Client: How does a nanobody grip a site where acidic and basic side chains lie among greasy ones, mostly on loops? Covering a charge costs it water, so the chemistry has to match. My target is a VirK family protein from Brucella intermedia.

Target sequence: MRFAILTVLSSLIAISNASAANSATEYSKLQDRLLKGKTTFSIVDLRKCKRKDNTPIVQLEAGFRIDSFRINPGKNPTITYMRNTLSTMPDGTPAIIFLQYQVGQNDMATITFRRLSPVNYTDLEKPRVSECKLGVGLNYYP

Starting nanobody: QVQLVESGGGLVQPGRSLRLSCAASGYPVSDYLMAWYRQAPGKQRELVASITIYGRTKYADSVKGRFTISRDNGKNTVYLQMNSLKPEDTAVYYCNVSGYEYWGQGTQVTVSS

Consultant: Every structure and binding outcome here is computed, with no experiment behind it. Positions run sequentially along each chain, without antibody numbering.

Client: Does the candidate with S to D at position 98 and Y to F at position 102, both in CDR3, gain or lose affinity?

Consultant: It loses predicted affinity, so the starting design stays. Binder S98 hydrogen-bonds to target E125 and R128, and through its backbone to R115, while binder Y102 only grazes target Q59. The candidate cannot be placed reliably. An aspartate might repel target E125, but the two mutations aren't separated.

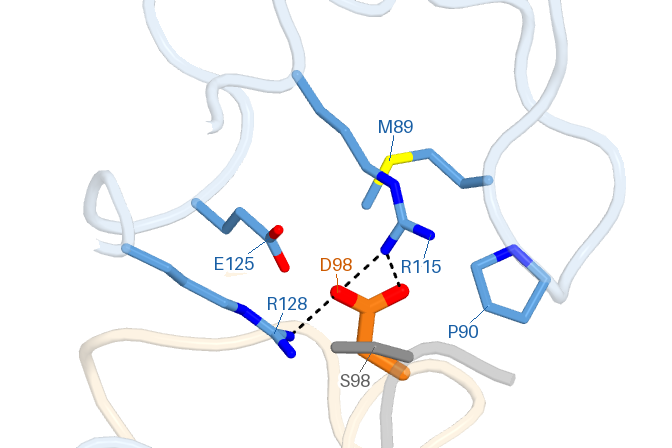
S to D at position 98 is shown near target R115, E125 and R128, with the old side chain gray, the new one orange and target residues blue. In every panel, a dashed line is a polar contact in that particular model; the description keeps to bonds found in a majority of the models.

Client: Is binding worse or better with D to K at position 31 and Y to E at position 32, in CDR1?

Consultant: Far worse in the prediction, and neither is kept. Binder D31 forms a salt bridge and a backbone hydrogen bond with target K126, and binder Y32 rests against target E125, K126 and R128. No trustworthy pose emerges afterwards. Plausibly, lysine facing K126 and glutamate beside E125 both bring repulsion.

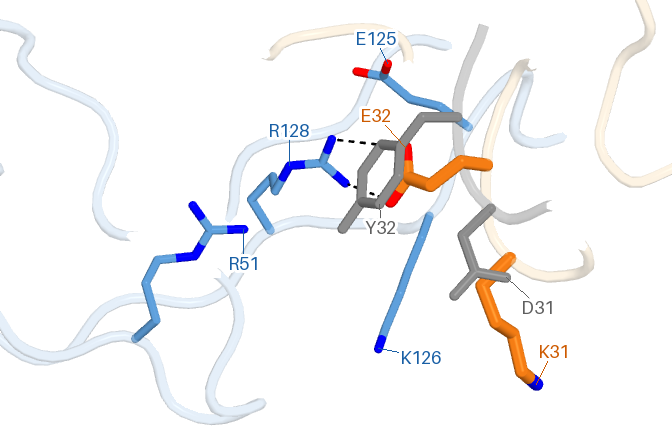
D to K at position 31 and Y to E at position 32 appear with target E125, K126 and R128.

Client: Explain what L to A at position 33 does to binding.

Consultant: It severely impairs predicted binding and is dropped. This CDR1 leucine lies against target M89, its backbone hydrogen-bonding to target E125. The alanine version has no dependable pose; I infer that a methyl group is too short to cover the greasy methionine.

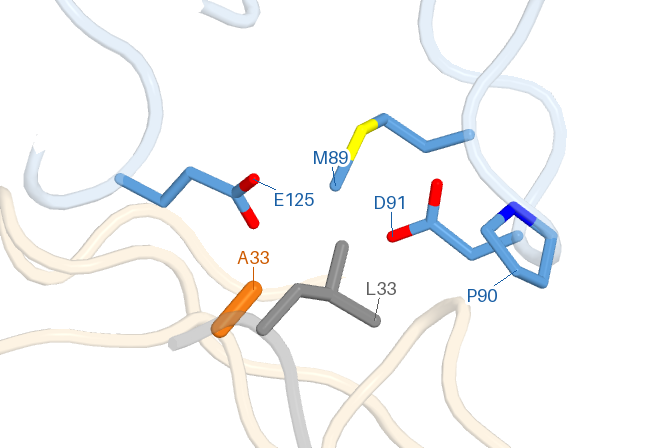
L to A at position 33 is shown with target M89, P90, D91 and E125.

Client: What's E to V at position 101 likely to do to binding?

Consultant: Likely enhance it, and on that prediction this becomes the best design so far. In CDR3, E101 has no lasting contact. V101 nestles against target V58 and L60 and makes a backbone-to-backbone hydrogen bond with target I57. Valine is nonpolar and favors an extended backbone, which may explain both gains.

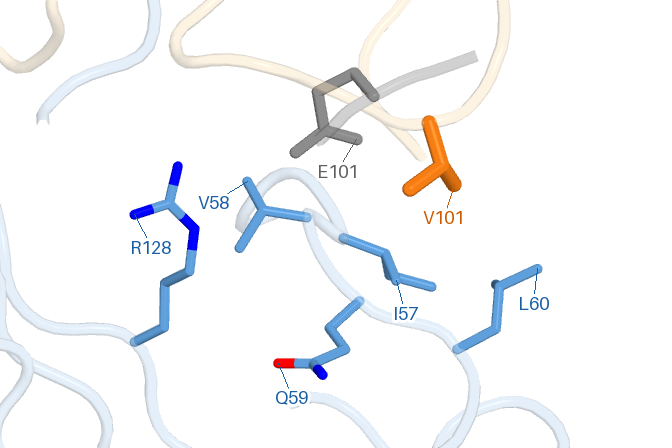
E to V at position 101 appears beside target I57, V58 and L60.

Client: With V101 in place, where does L to A at position 33 land relative to the best design so far?

Consultant: Far below it in predicted binding, so leucine stays. Alanine retains the backbone bond to target E125 but gives up packing against M89 and D91. Elsewhere, binder K58 loses its bond to target D91, while binder S98 meets target P90 and switches to bonding R128 through its own backbone. Leucine's side chain apparently supplies something its backbone bond cannot replace.

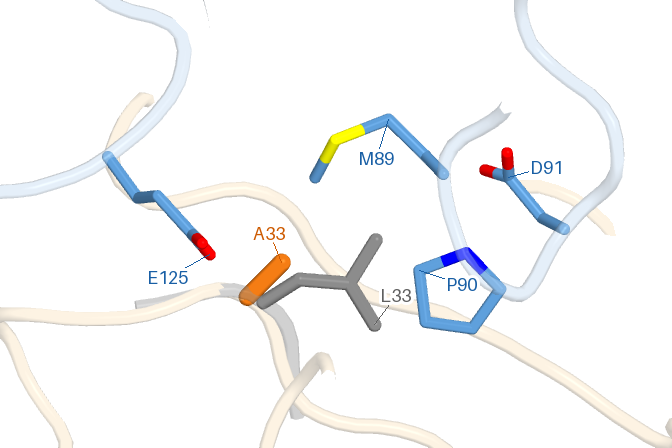
L to A at position 33 is drawn among target M89, P90, D91 and E125.

Client: Tell me whether P to T at position 28 with S to N at position 98 gains or loses affinity.

Consultant: It loses a great deal of predicted affinity, and both are discarded. P28 in CDR1 has no persistent partner, whereas binder S98 bonds to target R115, E125 and R128. The new placement is uncertain. Asparagine may be too large for that polar network, though removing proline could also loosen CDR1.

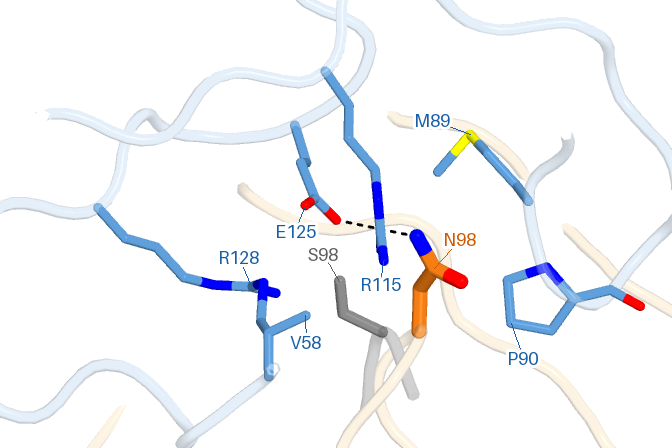
S to N at position 98 is shown with target R115, E125 and R128.

Client: Is binding worse or better with K to R at position 58, in CDR2?

Consultant: Neither; predicted binding is about the same, and lysine stays. Both residues hydrogen-bond to the backbone of target D91. Arginine also bonds to target T93, but an exposed hydrogen bond competes with water and may add little.

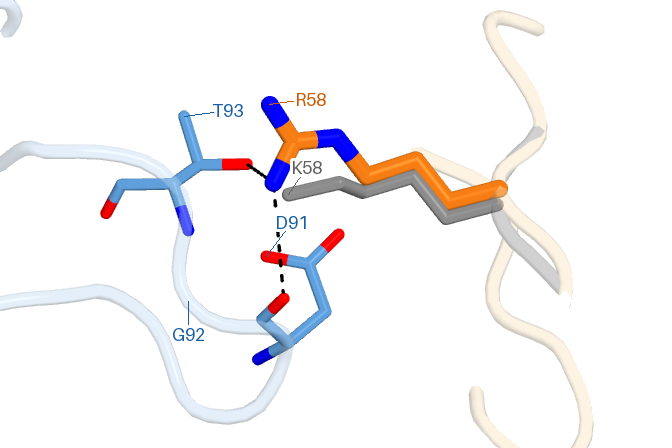
K to R at position 58 appears with target D91, G92 and T93.

Client: Explain what G to L at position 26 and Y to K at position 54 do together.

Consultant: They enhance modelled binding, and both carry forward. Position 26 in CDR1 only brushes target N54, before and after. In CDR2, Y54's hydrogen bond to the backbone of target D123 disappears, and K54 finds no regular partner. Binder K58 also loses its bond to target D91. These contacts don't explain the gain, and neither mutation can take sole credit.

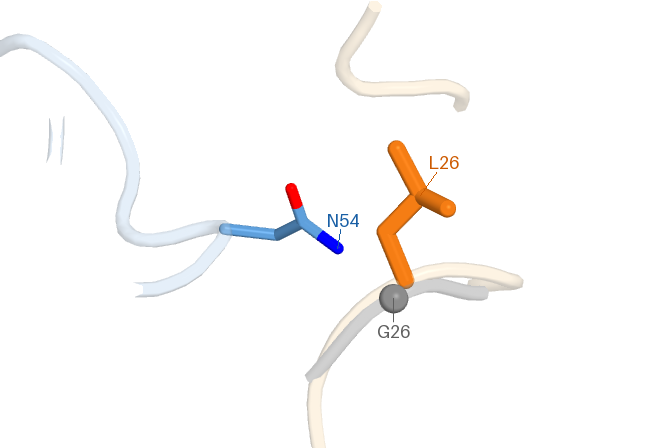
G to L at position 26 is shown beside target N54.

Client: What are L to T at position 26 and I to F at position 53 likely to do?

Consultant: Likely diminish binding, the prediction says, so neither stays. Binder T26 still just skims target N54. In CDR2, F53 keeps isoleucine's contacts with target L124 and E125 and extends to D123. Binder Y27 gains packing with target P56 and binder D31 a salt bridge with target K126, but binder L33 loses touch with target P90. The larger ring perhaps shifts the fit; added contacts need not mean a better interface.

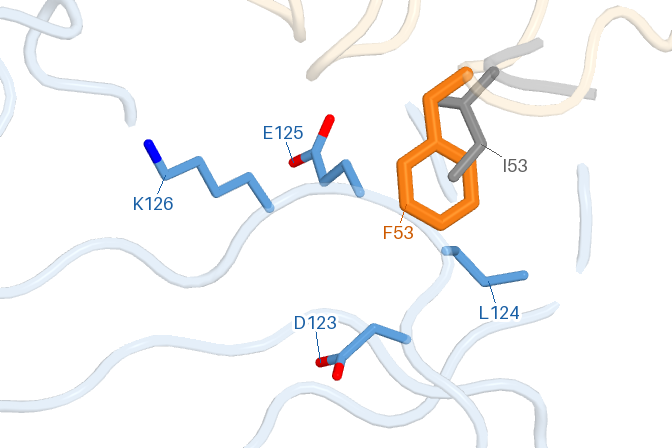
I to F at position 53 is drawn with target D123, L124 and E125.

Client: Where does T to N at position 52 with I to V at position 53 land?

Consultant: Above the best design so far in predicted binding, so it takes over. Binder position 52 makes no sustained contact either way. Valine covers target L124 and E125 as isoleucine does, and binder Y27 picks up target P56. A smaller side chain may seat more easily, or asparagine may reshape CDR2; the contacts don't settle it.

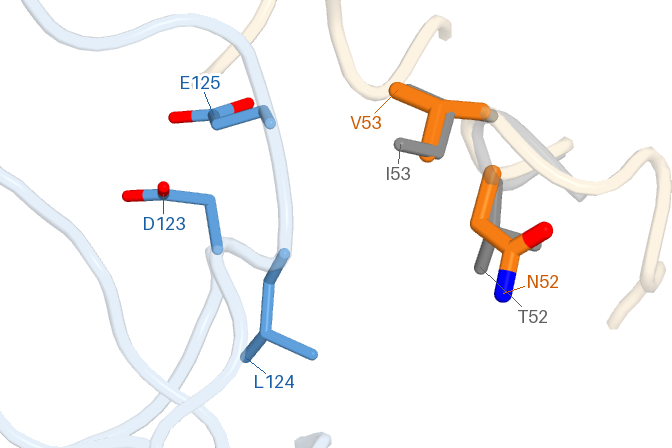
T to N at position 52 and I to V at position 53 appear with target D123, L124 and E125.

Client: Does Y to P at position 100 gain or lose affinity?

Consultant: It loses predicted affinity, so tyrosine remains. This CDR3 residue leans on target P56 and I57. Proline instead meets target L60 and forms a backbone-to-backbone hydrogen bond with Q59. My reading is that its rigid ring repositions the loop, and the new contacts don't repay the lost aromatic surface.

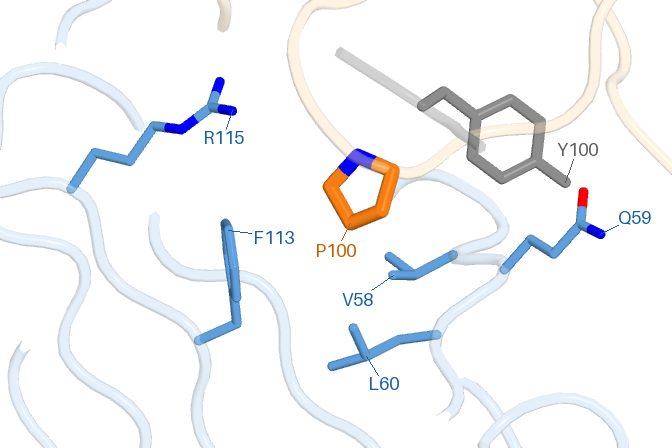
Y to P at position 100 is shown near target V58, Q59 and L60, with the old binder laid onto the new pose.

Client: Is binding worse or better with Y to F at position 32 and L to S at position 33?

Consultant: Much worse as modelled, and both are rejected. Binder Y32 spans target P56, E125, K126 and R128, and binder L33 covers target M89, P90 and D91. The candidate has no convincing pose. Small, polar serine is my suspect, given alanine's results there, but losing the tyrosine hydroxyl could contribute.

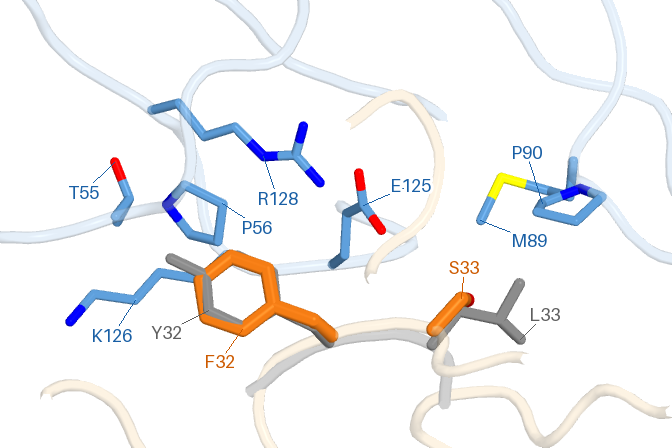
Y to F at position 32 and L to S at position 33 appear with target P56, M89, P90, E125 and R128.

Client: Explain what D to E at position 31 and Y to R at position 32 do.

Consultant: They greatly impair predicted binding and are left behind. Binder E31 preserves aspartate's interactions with target K126. Binder R32 keeps tyrosine's neighbors, adding a salt bridge to target E125 and a bond to the K126 backbone, but brings its positive charge close to target R128. Binder V2 gains contact with target P56, while binder L33 loses target P90. Repulsion and the missing ring may outweigh the new bonds, although position 31 could share the blame.

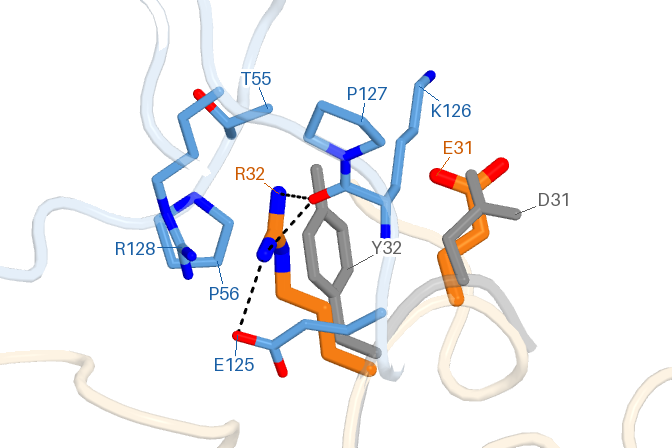
D to E at position 31 and Y to R at position 32 are drawn with target P56, E125, K126 and R128.

Client: What are L to F at position 33 and K to R at position 58 likely to do?

Consultant: They are expected to diminish binding, so neither is adopted. Binder F33 still touches target M89, P90 and D91 and bonds to E125; binder R58 matches lysine's contacts with target D91 and T93. The contacts reveal no cause. Since arginine alone is about neutral in an earlier design, I suspect phenylalanine's shape.

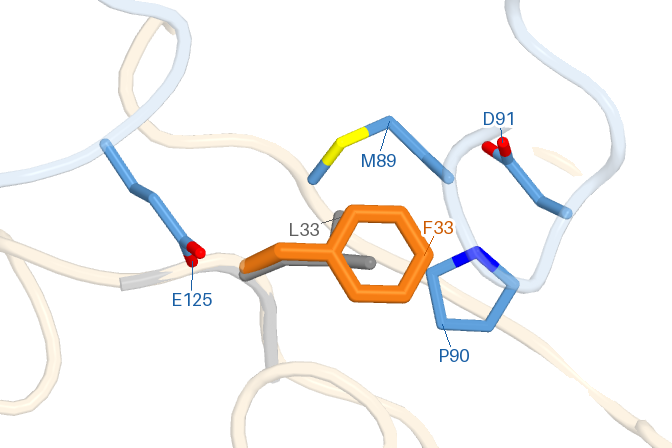
L to F at position 33 is shown with target M89, P90, D91 and E125.

Client: Where does Y to F at position 27 with V to L at position 53 land?

Consultant: Below the best design so far in computed binding, so it is set aside. Binder F27 still sits against target P56, binder L53 still meets target L124 and E125, and binder L26 gains packing with target N54. Nothing there explains the decline. A preference for compactness at position 53 would fit phenylalanine, valine and leucine alike, but each comes with another mutation.

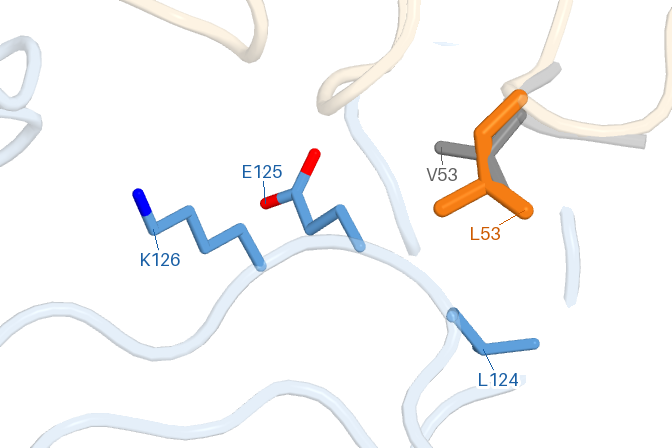
V to L at position 53 appears beside target L124, E125 and K126.

Client: Which design is best overall?

Consultant: The one combining G to L at position 26, T to N at position 52, I to V at position 53, Y to K at position 54 and E to V at position 101. Its predicted binding is far better than the start's, with a confidently modelled interface.

Final sequence: QVQLVESGGGLVQPGRSLRLSCAASLYPVSDYLMAWYRQAPGKQRELVASINVKGRTKYADSVKGRFTISRDNGKNTVYLQMNSLKPEDTAVYYCNVSGYVYWGQGTQVTVSS

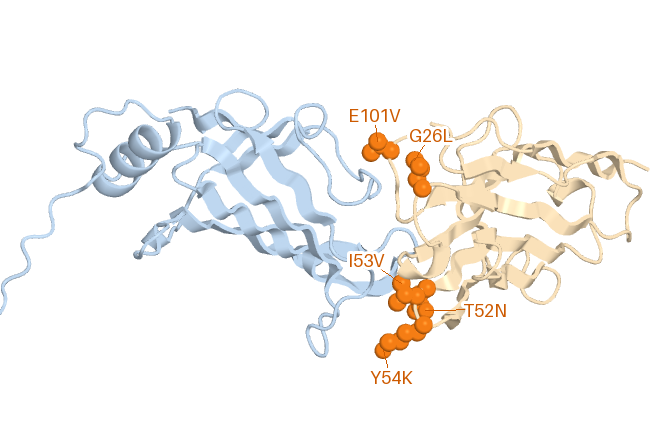
The whole final complex shows the target in pale blue and the binder in pale orange, with side chains that differ from the start as orange spheres.

Client: So what does this target want from a binder?

Consultant: The predictions favor well-fitted nonpolar side chains: leucine at binder position 33 against target M89 and P90, valine at 101 against target V58 and L60, and tyrosine at 100 against target P56 and I57. Single mutations support those choices.

More tentatively, from paired mutations, they favor an acid at binder position 31 facing target K126, tyrosine at 32, compact valine at 53, and a small serine at 98 among target R115, E125 and R128. Binder position 58 appears to accept lysine or arginine. They disfavor shrinking or enlarging position 33, proline at 100, charge at 32, and extra bulk at 53 or 98.